# Minibinder swaps against a Paramecium replication factor A domain protein

The target was a Paramecium protein containing a replication factor A C-terminal domain; the sequence used may be just one domain of it. Its site combined strands available for backbone pairing with neighbouring helices and loops.

Target sequence: MGNIIQNEQFKERLQELLQNKKFKRTLKIIYKENQKQLLSVQSCQIIDQLTLQQCLDLKKGIPFVLEHQCKILLDIKEKQRYCYLCTLCNKKVKRDRGNSFCPTCNEQTQYKLGYCLKVKIVDAISEDNQNTHKAIMFEETANNYLGIEANDFSNQSHDSQNEHFISINDQKSHIVHLLKLQYNLQNENFIINKILPLITE

Starting 75-residue minibinder: MSELVKLLRVRMYRVILEIDGEKITAFVDSGIEINDDDDPNTIIYPLYLINPKGEMKRARLIIKKSGKLYVEVYD

Structure prediction before any mutation:
């Protein structure tokens, strides 16, 4: 049996845990009311790694970060690829005749073009067909993945940009990366904060 | 380095902890290491437990150089 649990099995096992009287009793001992406790642990056994969907189900309603093995898919149907960024703090700004007001800095600043690139990530450890999740890449991460700066890429025609996406997908979409991910509850997507090479054990 | 630390290094895992002769299921976020400034050989990972009300609660899995394990529960 592999170390990967199907999402439906995960949900069933979570419900079993919540209804187990012995497990509930142990949790009451750990969570003595209004007291922080340091408890000795006799053993810790690794059972399996959670899939992204299992992490979402476990942490429902709670923002979280993690590192996870994923493939990345660029989407040529995505039309909005860029945003204007404050040159001082790198946050989105409103453009006005070559300058911009940065709400974060609370002042007029110069701006630059940066990536705001919506992508799909494919959970590499899930065997489920529902292993694809919405994600977004910004500036440095997208520059490195695409191999071209946002200002230069934006000067190409839309068809040329699409061909570049297709070429990158042909070259890289099968590669499993270790992604540093942050889940944004408001937008219901992951943010790819960093793409790392996969560390083998 | 503890074999447990080597196995946990990069991913979120489901684990079984044995505390006071009881086995409990918990979830370890081993992609985030928290270092103890007072003891650089101690490694700390975020741990998520489900309380009796079905709520996820945060804790810490503490791994000493000796291999001794502790769970620190806090609100």
């Amino acid at each position: 049996m592999g170390n990967i649990i199907q999402n439906e099995q995960f949900k069933e096992r979570l419900q079993e845990l919540l209804q187990n009287k012995k497990f509930k009793r142990t949790l009451k001992i750990i969570y003595k009311e209004n007291q922080k406790q340091l408890l000795s642990v006799q053993s810790c056994q690794i059972i399996d790694q959670l899939t992204l969907q299992q992490c979402l189900d476990l942490k429902k309603g709670i923002p979280f970060v993690l590192e996870h093995q994923c493939k990345i898919l660029l989407d040529i149907k995505e039309k909005q690829r860029y945003c204007y960024l404050c040159t001082l703090c790198n946050k989105k700004v409103k453009r006005d005749r070559g300058n911009s007001f940065c709400p974060t800095c609370n002042e007029q600043t110069q701006y630059k073009l940066g990536y705001c690139l919506k992508v799909k990530i494919v959970d590499a450890i899930s065997e489920d067909n529902q292993n694809t999740h919405k994600a977004i890449m910004f500036e440095e991460t997208a520059n490195n993945y695409l191999g071209i700066e946002a200002n230069d890429f934006s000067n190409q025609s839309h068809d040329s940009q699409n061909e570049h996406f297709i070429s990158i997908n042909d070259q890289k979409s099968h590669i499993v990366h270790l992604l540093k991910l942050q889940y944004n509850l408001q937008n219901e997507n992951f943010i790819i904060n960093k793409i790392l090479p996969l560390i083998t054990e | 380095m503890s074999e447990l630390v080597k196995l946990l290094r990069v991913r979120m895992y489901r684990v079984i902890l044995e505390i006071d002769g009881e086995k409990i299921t918990a979830f370890v976020d081993s992609g985030i290491e928290i270092n103890d400034d007072d003891d650089p050989n101690t490694i700390i990972y975020p741990l998520y437990l489900i309380n009796p009300k079905g709520e996820m609660k945060r804790a810490r899995l503490i791994i000493k150089k000796s291999g001794k394990l502790y769970v620190e529960v806090y609100d």

Every verdict on binding came from a computed assessment of the interface, and the structures were likewise predicted, not measured. Each round made swaps in the template, the best binder up to that point.

## Round 1: V15->D and D29->E

Binder V15, in strand 1, lay against target C44 and I46; D29 had no consistent partner. The pair probably made a far worse binder and was dropped. No reliable complex could be modelled. Burying a charge against hydrophobic residues was a plausible cause, though the swaps were not separated.

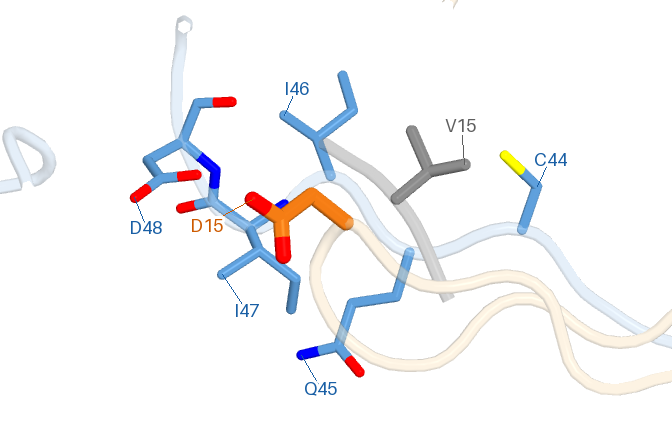
V15->D, overlaid on the earlier pose near target C44 and I46, with the old side chain gray, the new one orange and target residues blue. Here and below, any dashes link polar atoms that lie close in one sampled model; the text goes by what most predictions agree on, which may be fewer bonds.

## Round 2: R14->Y

Binder R14 paired its backbone with target I47 and D48 and formed a salt bridge to D48. The prediction was a severe setback, so arginine stayed. The variant had no trustworthy pose, perhaps because tyrosine could not replace the charge pairing.

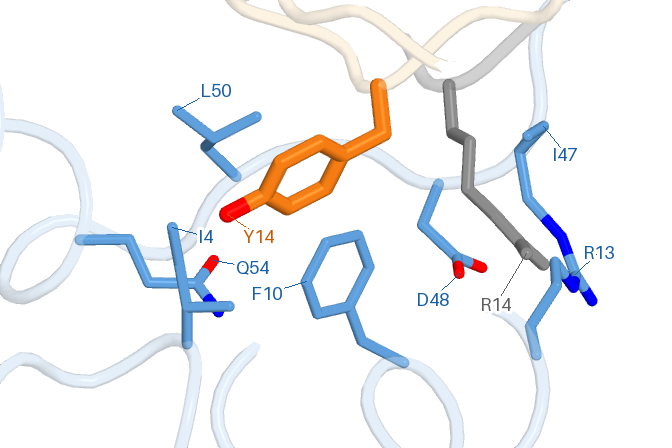
R14->Y near target R13, I47 and D48.

## Round 3: V15->I

Binder V15 rested on target C44 and I46. This swap amounted to a neutral edit for predicted binding and was not kept. Isoleucine met the same partners, suggesting room for a slightly larger aliphatic group.

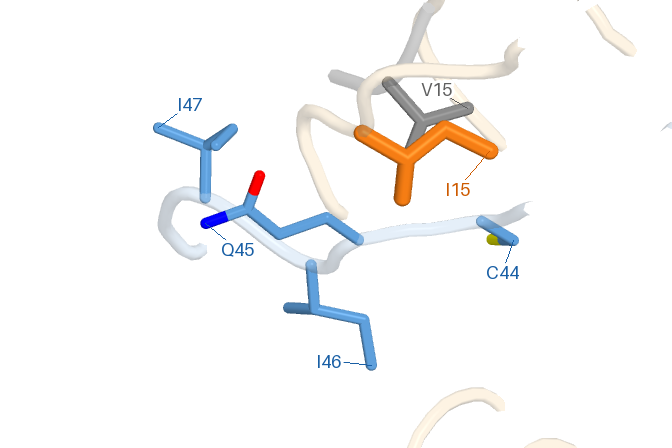
V15->I beside target C44 and I46.

## Round 4: L69->V

Binder L69, in strand 5, touched target V41 and paired with its backbone. Carrying valine, the modelled complex appeared about as stable as the template, which stood. Both interactions survived, as expected where pairing depends on the main chain.

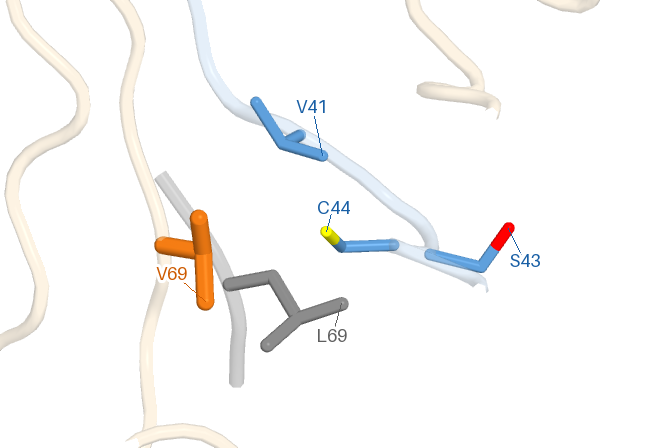
L69->V beside target V41, S43 and C44.

## Round 5: Y48->E and V71->I

Binder Y48 hydrogen-bonded to target K59, while V71 paired with target L39 and touched V41. Predicted binding was diminished, and neither swap was kept. Binder I71 added packing against target I30 and L39, but E48 held no partner, making the lost tyrosine the likelier cause.

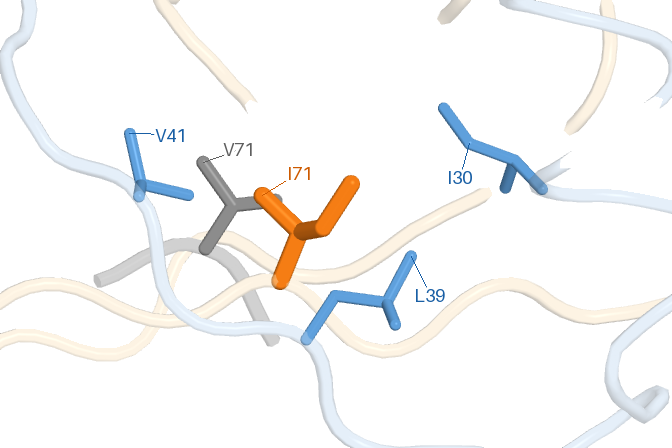
V71->I among target I30, L39 and V41.

## Round 6: G31->S and L69->I

Binder loop residue G31 had no regular contact, and L69 sat on target V41. Computed binding went up against the template, and both swaps were carried forward. Binder S31 hydrogen-bonded to the backbone of target V65 and touched L66, while I69 preserved leucine's contacts. The serine hydroxyl may have added an anchor, but was never tested alone.

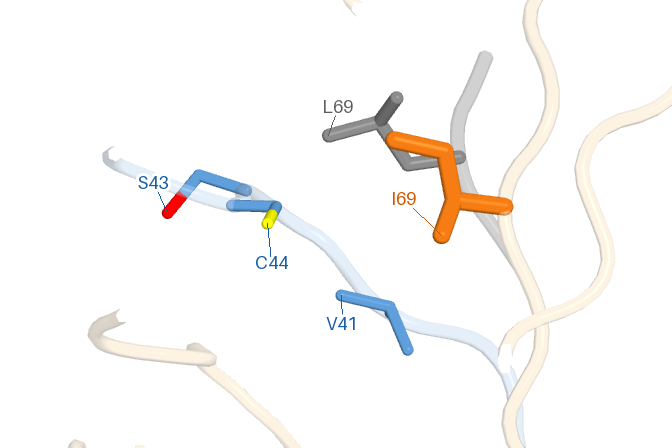
L69->I beside target V41, S43 and C44.

## Round 7: I24->H and D75->Q

Binder I24 leaned on target F23 and T26; the terminal D75 had no lasting contact. This was probably a neutral change, and the template stood. Histidine gave up the packing and glutamine only grazed target Q35, suggesting that neither position bore much load.

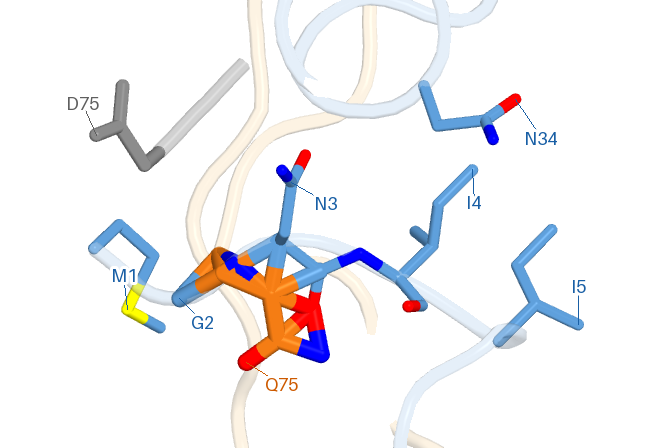
D75->Q with target N34 and the target's N-terminal residues.

## Round 8: D75->Y

Binder D75 still lacked a steady partner. In sum, the prediction was a neutral change, which was not adopted. Tyrosine hydrogen-bonded to the backbone of target I30 and the pose shifted; a bond from a mobile chain end may be worth little.

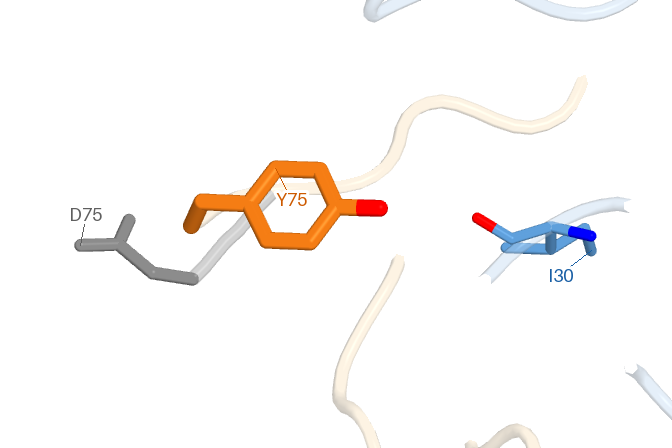
D75->Y near target I30, with the old binder overlaid on the new pose.

## Round 9: M56->I

Binder M56, in strand 4, contacted target L58. The swap was best read as neutral for modelled binding, and methionine stayed. Isoleucine reached the same leucine, so either hydrophobic side chain seemed adequate.

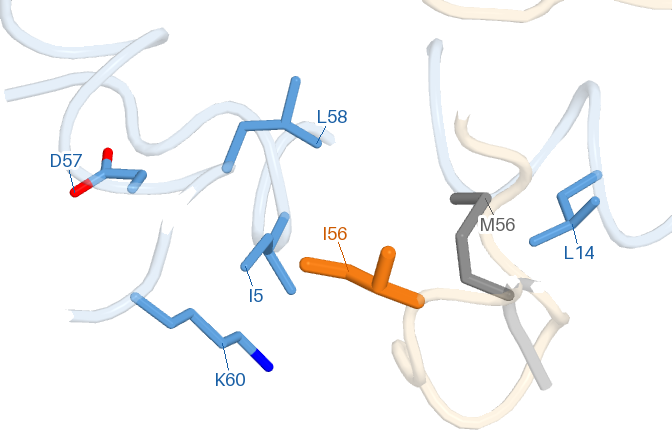
M56->I near target I5, L14 and L58.

## Round 10: L4->E and E22->K

Binder L4, in the helix, covered target C44 and I46, and binder E22 lay against target K22. With both swaps, the predicted complex appeared less stable than the template, which was retained. Neither new residue held a contact, and the pose moved. Lost hydrophobic cover or repulsion between lysines could have been responsible.

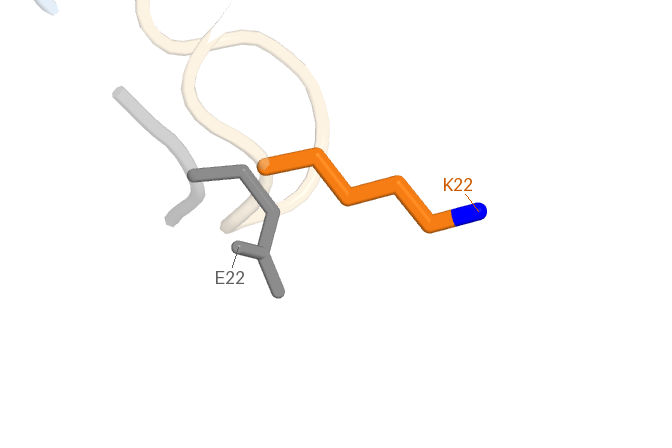
E22->K, with the old binder overlaid on the new pose and no target residue near enough to draw.

## Round 11: T25->P

Binder T25, in strand 2, touched target L17. Modelled binding was enhanced by the swap, which entered the template. Proline nestled against target F10, R13, L14 and L17, its compact nonpolar ring apparently suiting this helical face. Binder R14 also gained contacts with target I4, N7 and F10.

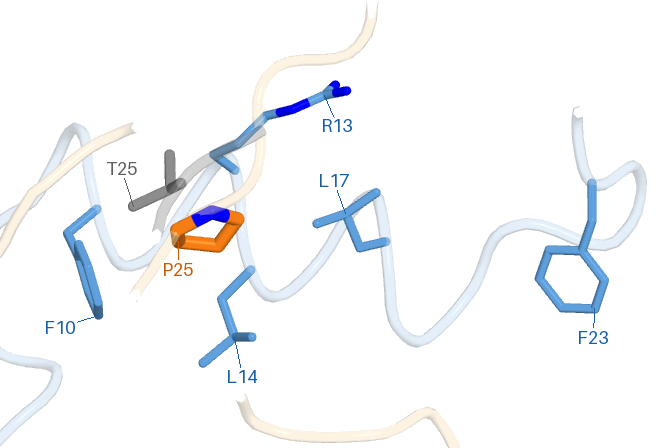
T25->P against target F10, R13, L14 and L17.

## Round 12: L49->A

Binder L49, in strand 3, only brushed target I30 and Y31. Predicted binding fell sharply against the template, so leucine stayed. Alanine touched target L27, while binder R14 lost its newly gained contacts. The local contacts did not explain so large a drop; leucine may have supported the binder's own fold.

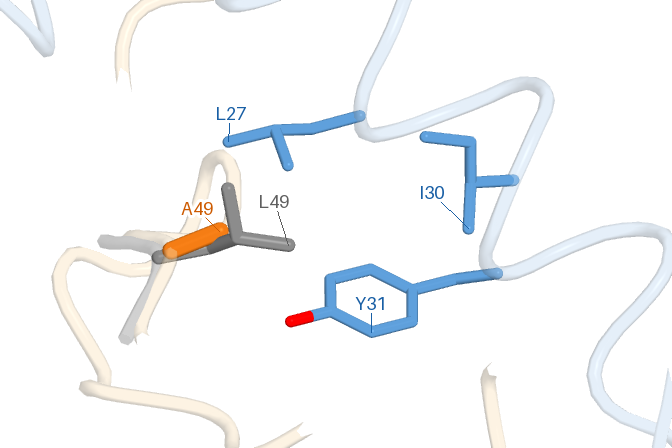
L49->A near target L27, I30 and Y31.

## Round 13: D29->N

Binder D29, in strand 2, by now formed a salt bridge with target K59. The variant was probably a much worse binder and was set aside. Asparagine bonded to the backbone of target V65 instead, and binder M12 lost target K59 and F64. As the two side chains are similar in size, the missing charge was the likely cause.

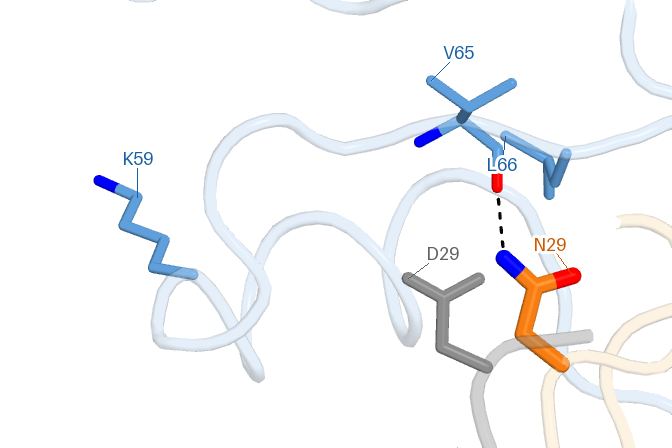
D29->N near target K59, V65 and L66.

## Round 14: I19->S and P25->W

Binder I19 sat among target T26, L39 and V41, and P25 fitted against the helix bearing target F10. The computed result was a major setback, and both were rejected. Serine traded packing for a hydrogen bond to the backbone of target S40. Tryptophan, presumably too bulky for proline's niche, merely skimmed target I47. Either loss could have mattered.

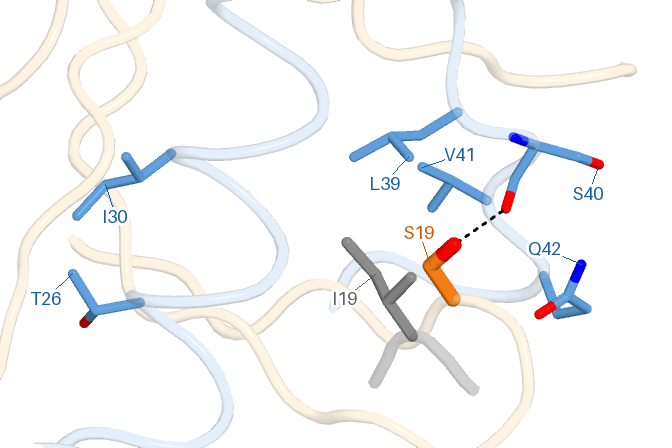
I19->S among target T26, L39, S40 and V41.

## Round 15: Y13->Q and R14->Y

Binder Y13 lay on target I46 and Q49, while R14 had polar links to target I4, D48 and Q54. The pair counted as a steep downgrade to predicted binding and was discarded. Glutamine kept only target I46. Binder Y14 retained backbone pairing but lost the salt bridge and the bonds to target I4 and Q54, consistent with round 2 in suggesting a need for arginine.

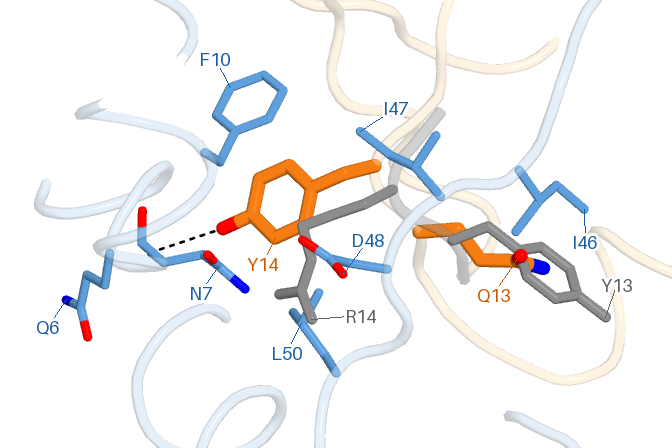
Y13->Q and R14->Y near target F10, I46, I47 and D48.

## Round 16: R11->K and F27->I

Binder R11 touched target Q49, and F27 contacted target I4, F10, L50 and L58. Carrying both swaps, the modelled complex appeared more stable, and this variant became the template. Lysine kept the same partner, and isoleucine kept all but target L58. A smaller side chain may have fitted that hydrophobic cluster better, but the contacts did not clearly explain the gain or single out either swap.

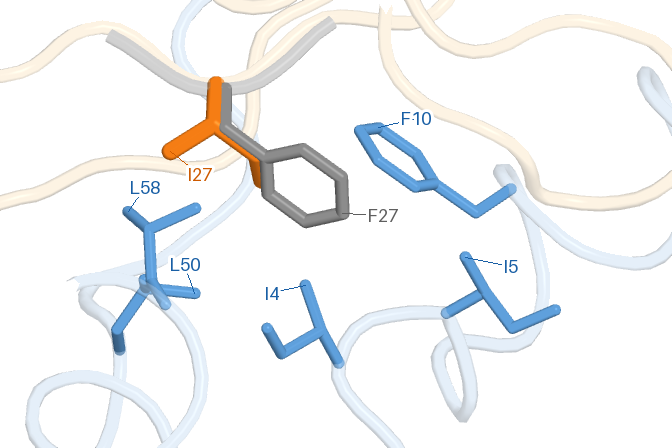
F27->I among target I4, F10, L50 and L58.

## Round 17: M12->L and V15->F

Binder M12 reached target L50, C55, K59 and F64, and V15 rested on target C44 and I46. Expected binding was greatly diminished, leaving the template unchanged. Leucine no longer reached target K59 or F64. Phenylalanine kept valine's partners, but binder L8 came off target I46. Shorter reach, aromatic crowding or both may have contributed.

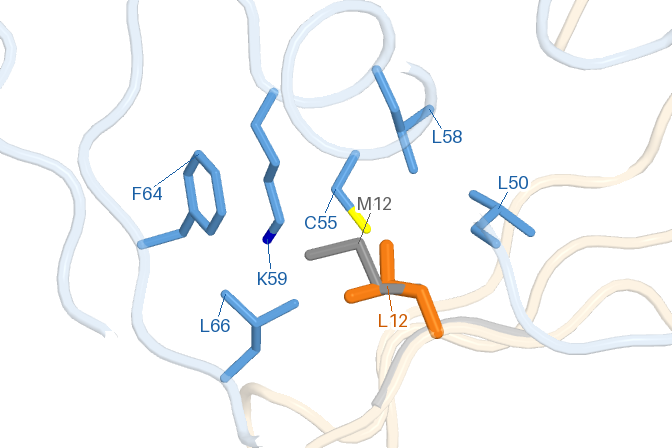
M12->L near target L50, C55, K59 and F64.

## Round 18: K23->R and Y70->F

Binder K23 touched target R13 and bonded to it through the backbone; Y70 lay across target L38, L39 and S40. Computed binding was flat against the template, and neither swap was taken up. These contacts persisted, although binder R23 brought like charge near target R13. The tyrosine hydroxyl seemed dispensable.

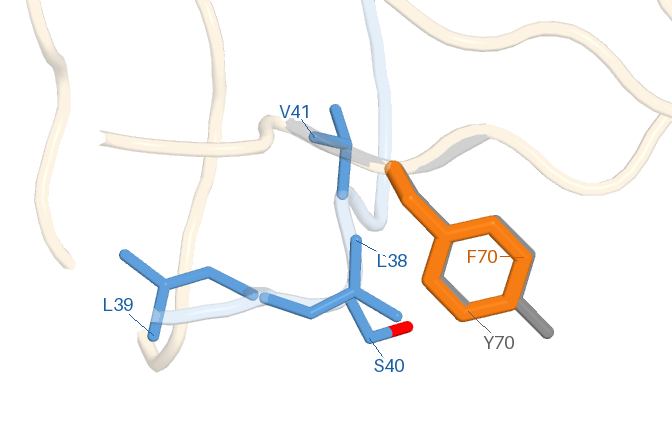
Y70->F over target L38, L39 and S40.

## The resulting design

The best design was the round 16 variant, carrying R11->K, T25->P, F27->I, G31->S and L69->I. It was predicted to bind far better than the start.

Final sequence: MSELVKLLRVKMYRVILEIDGEKIPAIVDSSIEINDDDDPNTIIYPLYLINPKGEMKRARLIIKKSGKIYVEVYD

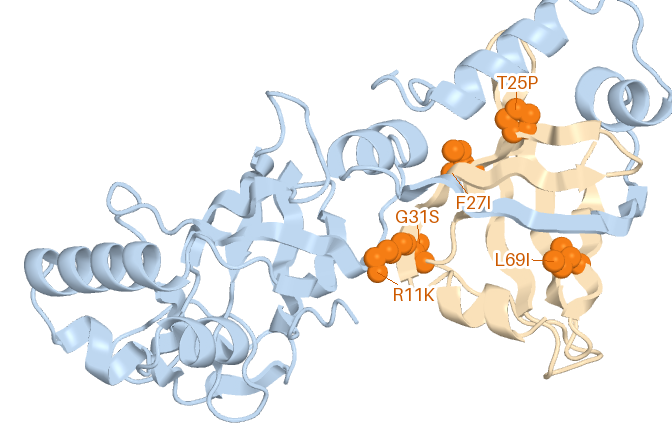
The whole final complex, with the target pale blue, the binder pale orange and side chains that differ from the start as orange spheres.

## What the predictions favored

The predictions favored a binder that paired its strands 1 and 5 with the target's backbone between Q37 and L50. Along strand 1, they preferred long, flexible methionine at 12, arginine at 14 opposite target D48, valine or isoleucine at 15, and hydrophobic isoleucine at 19. On strand 2, they favored proline at 25 against the target helix and aspartate at 29 facing target K59. Isoleucine at 27 and serine at 31 belonged to improved designs, though their support, like that for positions 12 and 19, came only from paired swaps.

Binder positions 24, 56, 69, 70 and 75 tolerated the changes tried. The clearest things to avoid were tyrosine at 14, removing the charge at 29, and trimming L49 to alanine despite its modest contact. Paired swaps also argued against acidic residues at 4, 15 and 48, and against bulky aromatics at 15 and 25.